Nanobody substitutions against ribosomal protein bS20

The target is bS20, a protein of the small ribosomal subunit, from Bdellovibrionota. Its site is a mostly helical surface, rich in arginine and lysine, with a short stretch of loop alongside.

Target sequence: MANHKSSEKRAKQDIKKNLVNKTNESKMKTSVKKVRDAVTAGDKTAAGEFFKAAQAELRKLAKTGVIKLNTAARRTARLAAQVNGVK

Starting nanobody (VHH) sequence: QVQLVESGGGLVQAGGSLRLSCAASRSIFSDNIIGWYRQAPGKQRELVADIDDSGFIRYADSVKGRFTIARDNAKNTAYLQMNSLKPEDTAVYYCNAWSEDDLNFDLWGQGTQVTVSS

Backbone model:
Amino acid sequence: MANHKSSEKRAKQDIKKNLVNKTNESKMKTSVKKVRDAVTAGDKTAAGEFFKAAQAELRKLAKTGVIKLNTAARRTARLAAQVNGVK
Amino acid sequence: QVQLVESGGGLVQAGGSLRLSCAASRSIFSDNIIGWYRQAPGKQRELVADIDDSGFIRYADSVKGRFTIARDNAKNTAYLQMNSLKPEDTAVYYCNAWSEDDLNFDLWGQGTQVTVSS
């Protein structure tokens, strides 16, 4: 018996995984932009709320291997510093 | 290919000063976060300072008040002025450029040694 079913299953899983990764990456970029916009506006409360969302998206990207754990930690730390610097 | 060039490292006595430079091409330097990291023997690489294109700066607590980061966008060069140096500052210092918008953009220099003797 050839292993064609296993190869087809892997190919379909790769396609689905890539779509999920692109969606999560887009959610992360949107969340980070919202943090930066709130920081520029001087709105610490909104910046803090958007930071929680950005942190969750960065953690998800690290869990799925889209980014390295150290990359997620570094980006999270800089966003936190920007939020804490408001007022 | 590495396109970040550190310079200014060396041997200095405690209490002394050094100024590190990081030269890059405009395409690497523009719109990116430029930072200095250091790694002492047997330790993990740690942030020293970074600066973005809007001028927002971070310092590690261990260097606040002693080190100053600056960027000269006309020369595509970042500087780290290190004053009141301590033996604990002995490390290889790396320049880094990374982007908040491009998760795959993360470039490192080769590093320059800073040694602070007591």

Numbering runs sequentially along each chain, without an antibody scheme. All structures and binding effects here are computed, and none is measured. Each round is made from the baseline, the best design so far, and compared with it.

At the start, the binder's I33 in CDR1 and D50, D52, F56 and R58 in CDR2 gather around the target's R78. The binder's framework Y37 and CDR3 residues N96 and D106 meet the target's R74, while the rest of CDR3 reaches the target's R75, R36 and their surroundings.

Round 1 combines S54E and R58A in CDR2. As long as both are included, the binder is predicted to underperform the baseline by a wide margin. Binder S54 has no lasting contact, while R58 lies against target R78 and A81 despite sharing R78's charge. Alanine removes that charge and most of the side chain, but the variant cannot be placed reliably, so the cause is unresolved.

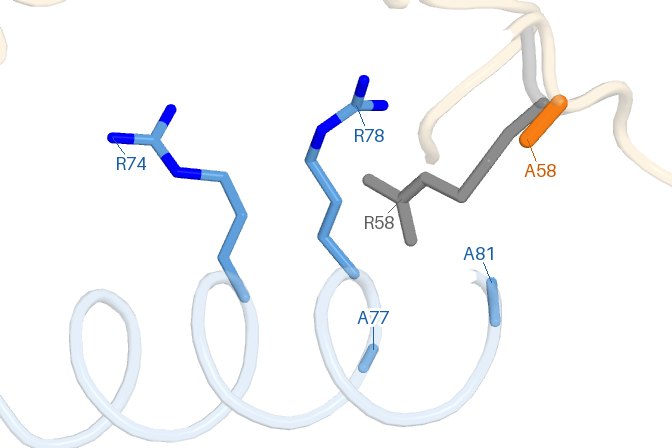
R58A laid onto the baseline pose near target R74, A77, R78 and A81, with the old side chain gray, the new one orange and target residues blue. Throughout, dashed lines are the polar contacts of just the one model drawn; the text follows the consensus of the predictions, so the two can differ.

Round 2 makes I33R in CDR1 and D50N in CDR2. With these, predicted affinity falls sharply. In the baseline, binder I33 rests on target R78 and D50 forms a salt bridge with it. The variant has no dependable pose. Adding a positive charge and removing a negative one beside an arginine is a plausible cause, though the two effects cannot be separated.

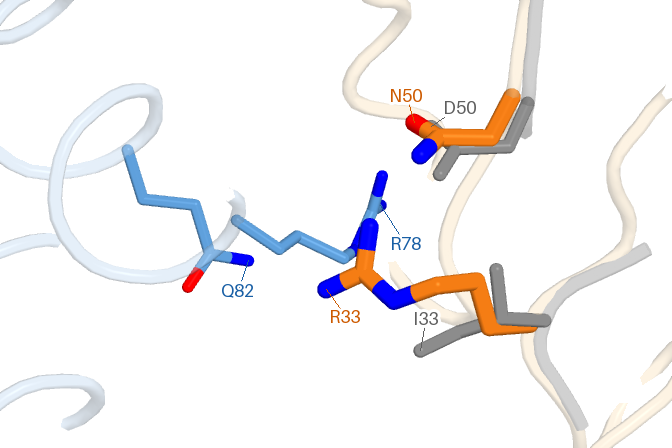
I33R and D50N laid onto the baseline pose near target R78 and Q82.

Round 3 tests F105L in CDR3, and the computed effect is about neutral for binding. Phenylalanine and leucine both only graze target R75, so the aromatic ring seems to add little to the interface. The baseline keeps F105.

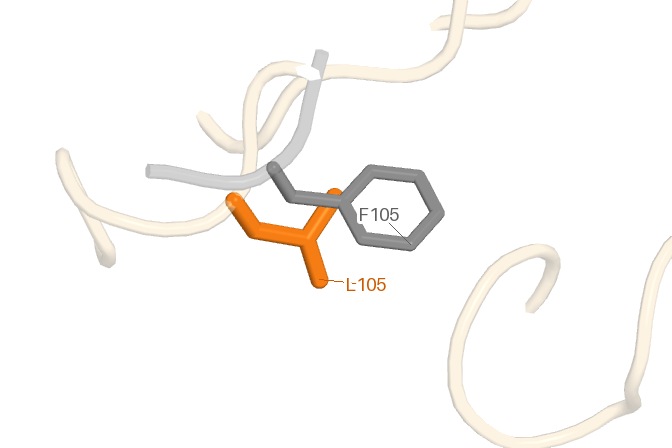
F105L in close-up, with no target residue near enough to draw.

Round 4 pairs R58K in CDR2 with N96P in CDR3. The prediction is that this variant probably binds far less strongly. Lysine keeps the positive charge near target R78, while proline cannot supply the side-chain hydrogen bonding that asparagine offers to target R74, and it also constrains the backbone. No trustworthy pose emerges to show what happens to these contacts.

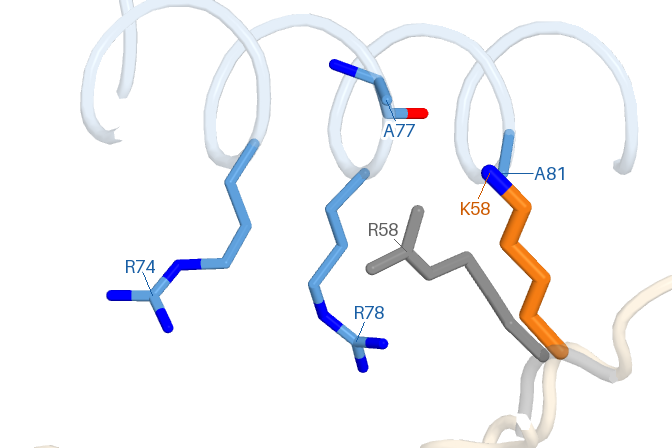
R58K laid onto the baseline pose near target R74, A77, R78 and A81.

Round 5 makes F56Y in CDR2. The variant shows poorer predicted binding. Binder F56 lies against target R78, A81 and Q82 and makes a backbone hydrogen bond to R78. Tyrosine adds only a hydroxyl, which may fit badly here, but the modelled placement is too uncertain to explain the loss.

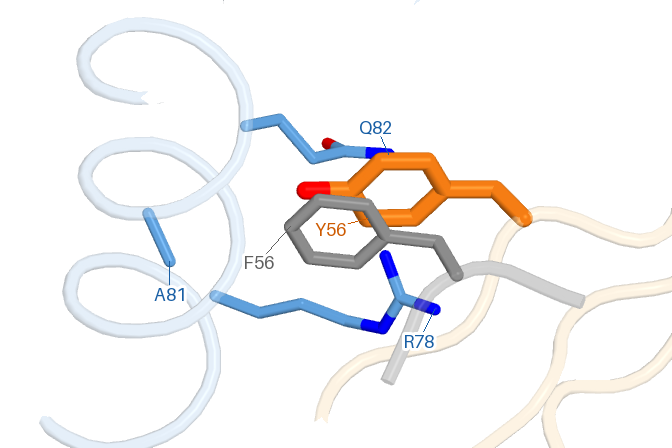
F56Y beside target R78, A81 and Q82.

Round 6 takes R58K alone. With only this substitution included, the binder is expected to track the baseline closely. Lysine keeps the contact with target A81 and gives up both the packing and the like-charge approach to R78, changes that may offset each other. This points to N96P as the likely problem in round 4. The starting design remains the baseline.

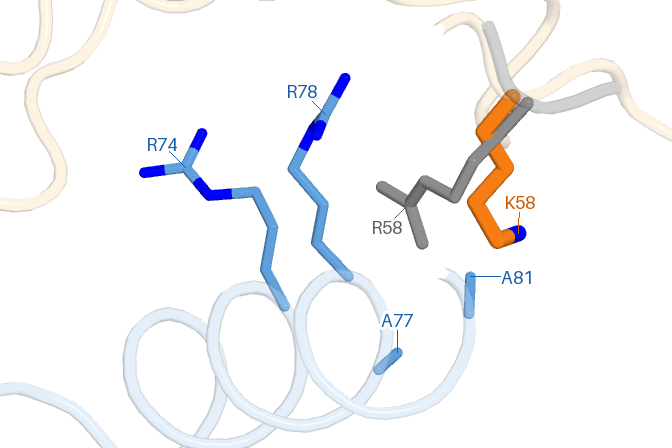
R58K beside target R74, A77, R78 and A81.

Round 7 combines D52Y and R58D in CDR2. With this pair, modelled affinity falls. Binder D52 packs against target R78 and forms a salt bridge that tyrosine cannot make. An aspartate at binder position 58 could in principle attract R78 instead, but the variant has no reliable pose, and neither substitution can be blamed alone.

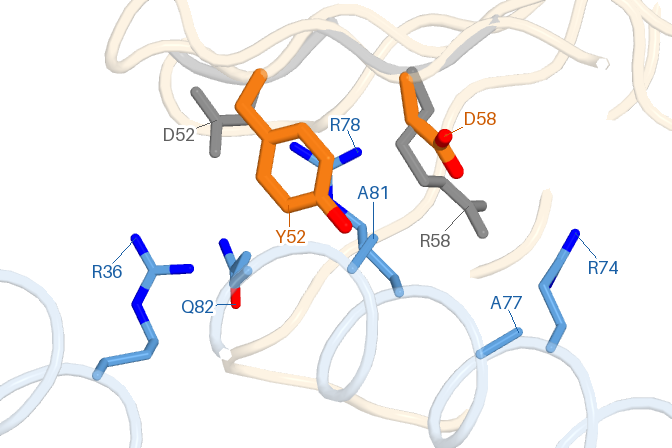
R58D and D52Y laid onto the baseline pose near target R36, R74, R78, A81 and Q82.

Round 8 makes R58V in CDR2 and D101L in CDR3, and the predicted effect is favorable for binding. Valine touches target R78 without a competing charge. Binder D101 only brushes target K29 and R75, whereas leucine settles against K29 and V32. Elsewhere, binder D50 gains packing on target R78, D53 a salt bridge to R36 and E100 a hydrogen bond to Q82. Either substitution could contribute, and both enter the baseline.

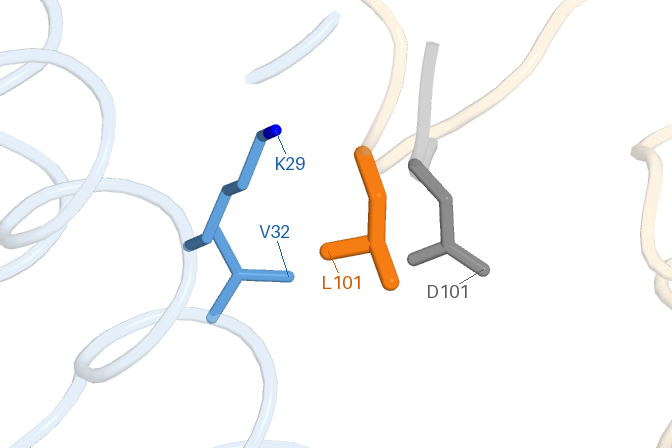
D101L beside target K29 and V32.

Round 9 tests L103E in CDR3. By the computation, this variant probably binds much less strongly. Binder L103 sits among target E25, M28, I67 and R75. Glutamate would bring a charge into partly hydrophobic surroundings, close to the like charge of E25. That reading is an inference, since the variant finds no convincing pose.

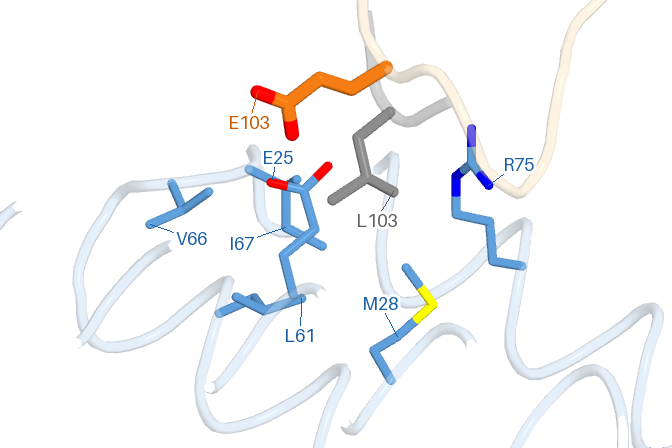
L103E laid onto the baseline pose near target E25, M28, I67 and R75.

Round 10 pairs F56N in CDR2 with L101E in CDR3. The variant shows poorer binding in the model. Asparagine keeps the backbone hydrogen bond to target R78 but loses the packing on A81 and Q82. Glutamate trades packing on target K29 and V32 for a salt bridge and a backbone hydrogen bond to K29. Binder E100 also loses its hydrogen bonds to target R75 and Q82. The new polar contacts apparently do not cover the combined losses.

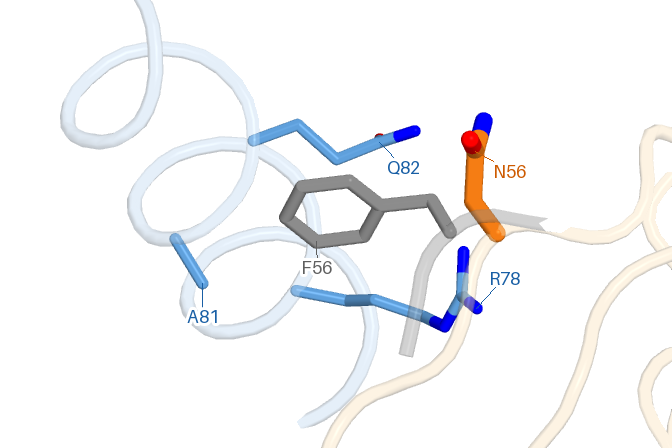
F56N beside target R78, A81 and Q82.

Round 11 makes L103Q. As long as it is included, the binder is predicted to underperform the baseline. Glutamine still touches target I67 and adds hydrogen bonds to the backbone of V66 and K68, but leaves E25, M28 and R75. Binder W98 also loses target R78, E100 loses Q82 and L101 loses V32. Even an uncharged polar group here seems to unsettle CDR3.

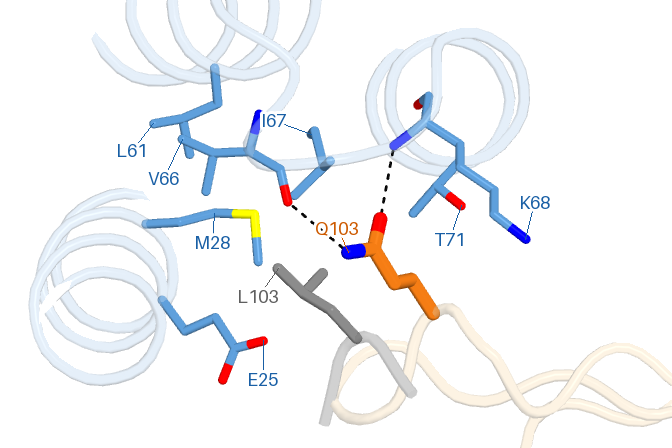
L103Q beside target E25, M28, V66, I67 and K68.

Round 12 makes L103I. With it, the predicted affinity of the binder for the target rises. Isoleucine keeps target E25 and I67 but no longer packs against M28 or R75, and binder D53 loses its salt bridge to target R36. The contacts therefore do not explain the gain, though a branched hydrophobic shape may simply fit better. I103 joins the baseline.

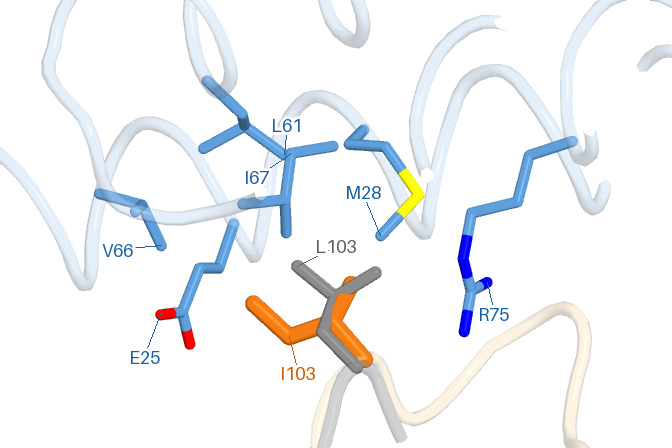
L103I beside target E25, M28, I67 and R75.

Round 13 tests F56K, and the computed effect is strongly unfavorable for binding. The backbone hydrogen bond to target R78 survives, but the packing against A81 and Q82 disappears. Lysine is flexible and charged, and seems a poor replacement for a flat nonpolar ring on this stretch of helix.

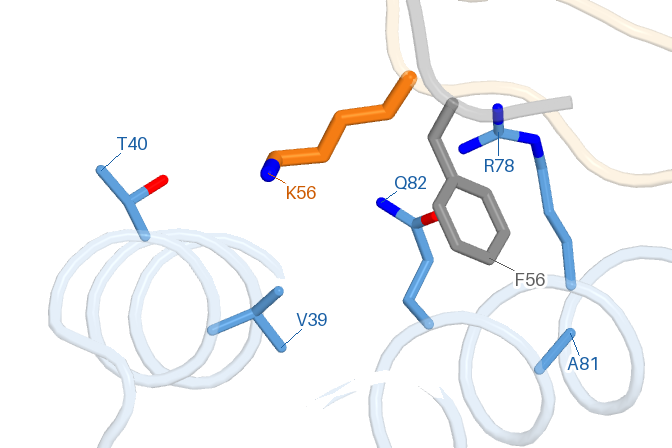
F56K near target V39, T40, R78, A81 and Q82.

Round 14 tries the opposite charge, F56D. This variant, too, probably binds far less strongly, according to the model. Again only the backbone bond to target R78 remains, and binder E100 loses its hydrogen bond to target Q82. Since both charges fare badly, the lost ring packing is the likelier explanation, and round 5 suggests that the ring's exact form matters too.

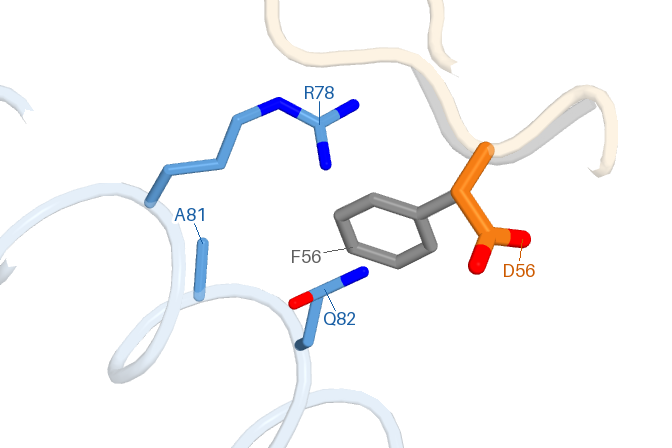
F56D beside target R78, A81 and Q82.

Round 15 combines W98Y and F105L in CDR3. The variant shows better predicted binding. Tyrosine keeps tryptophan's packing on target R74 and R75 but not on R78, and L105 still only skims R75. Binder E100 loses its backbone hydrogen bond to target R75, so the contacts offer no clear reason for the gain. F105L was neutral alone in round 3, which suggests W98Y is responsible, although the baseline has since changed. Both are carried forward.

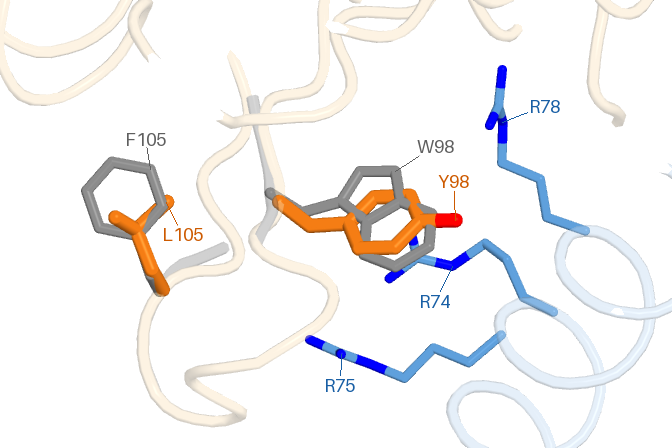
W98Y and F105L, shown with target R74, R75 and R78.

Round 16 restores the starting residue with L101D. As long as it is included, the binder is expected to fall far short of the baseline. Leucine by now lies against target K29, V32 and K33, whereas aspartate hardly reaches K29. Binder D53 regains its salt bridge to target R36, and E100 gains packing on V32 but loses its bond to Q82. Leucine likely suits the valine and the nonpolar stems of the lysines, which supports a role for D101L in round 8.

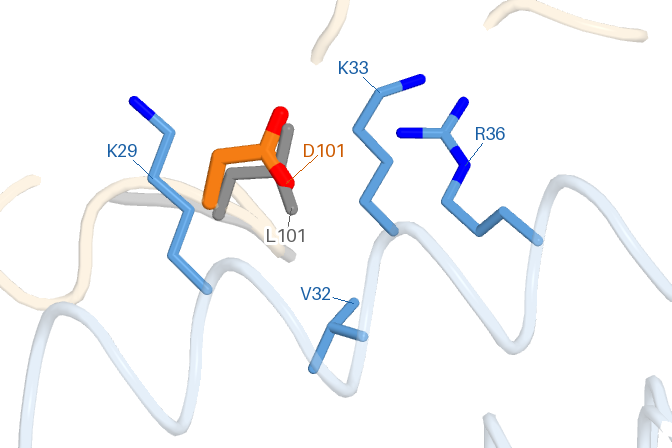
L101D beside target K29, V32, K33 and R36.

Round 17 pairs I33V in CDR1 with N104D in CDR3. With these, predicted affinity stays about where it was. Valine rests on target R78 as isoleucine does, and binder position 104 makes no lasting contact either way. Binder D106 gains a salt bridge to target R75 without a clear benefit. Neither substitution is kept.

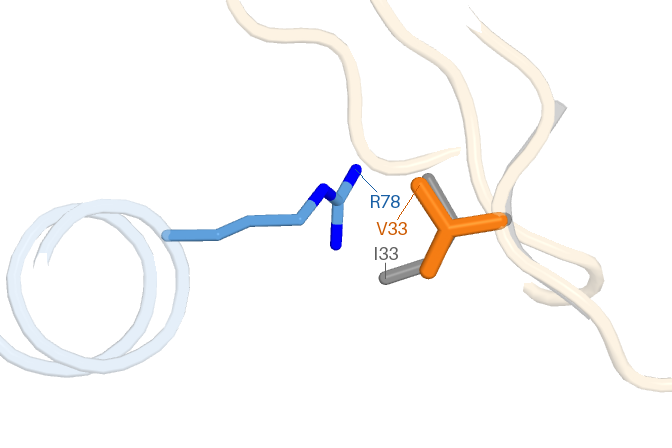
I33V beside target R78.

The best design is the baseline from round 15, carrying R58V, W98Y, D101L, L103I and F105L. It is predicted to bind far better than the starting design, with moderate confidence in the modelled interface.

Final sequence: QVQLVESGGGLVQAGGSLRLSCAASRSIFSDNIIGWYRQAPGKQRELVADIDDSGFIVYADSVKGRFTIARDNAKNTAYLQMNSLKPEDTAVYYCNAYSELDINLDLWGQGTQVTVSS

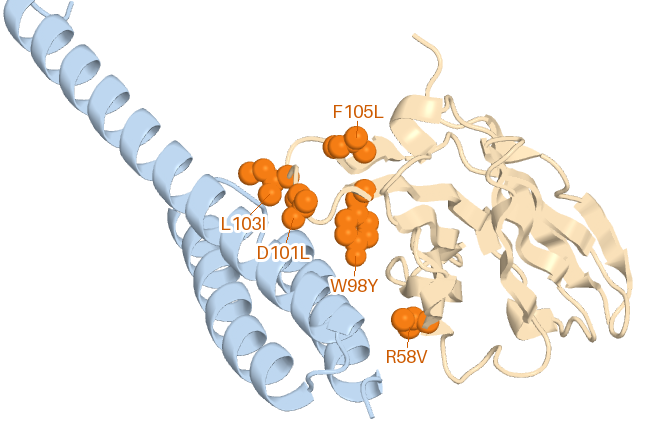
The final complex, with the target pale blue, the binder pale orange and side chains that differ from the start as orange spheres.

The predictions favor a binder that meets the target's arginines with both acidic and packing side chains. Binder D50 and D52 pair with target R78, with a small hydrophobic residue alongside at 33. Binder Y37, N96 and D106 hold target R74, Y98 covers R74 and R75, S99 makes a backbone hydrogen bond to R75, and E100 reaches R36 and Q82. Valine at binder 58 is part of a favorable pair but has no steady contact in the final model, and binder 104 and 105 appear tolerant of the changes tried.

The clearest predicted preferences are for nonpolar side chains: phenylalanine at binder 56 against target A81 and Q82, leucine at 101 against K29, V32 and K33, and isoleucine at 103 against E25 and I67. The predictions argue against polar or charged replacements at these positions, even acidic ones on so basic a target. They also disfavor proline at binder 96 and the loss of the aspartates around target R78, though those changes were only tried in pairs.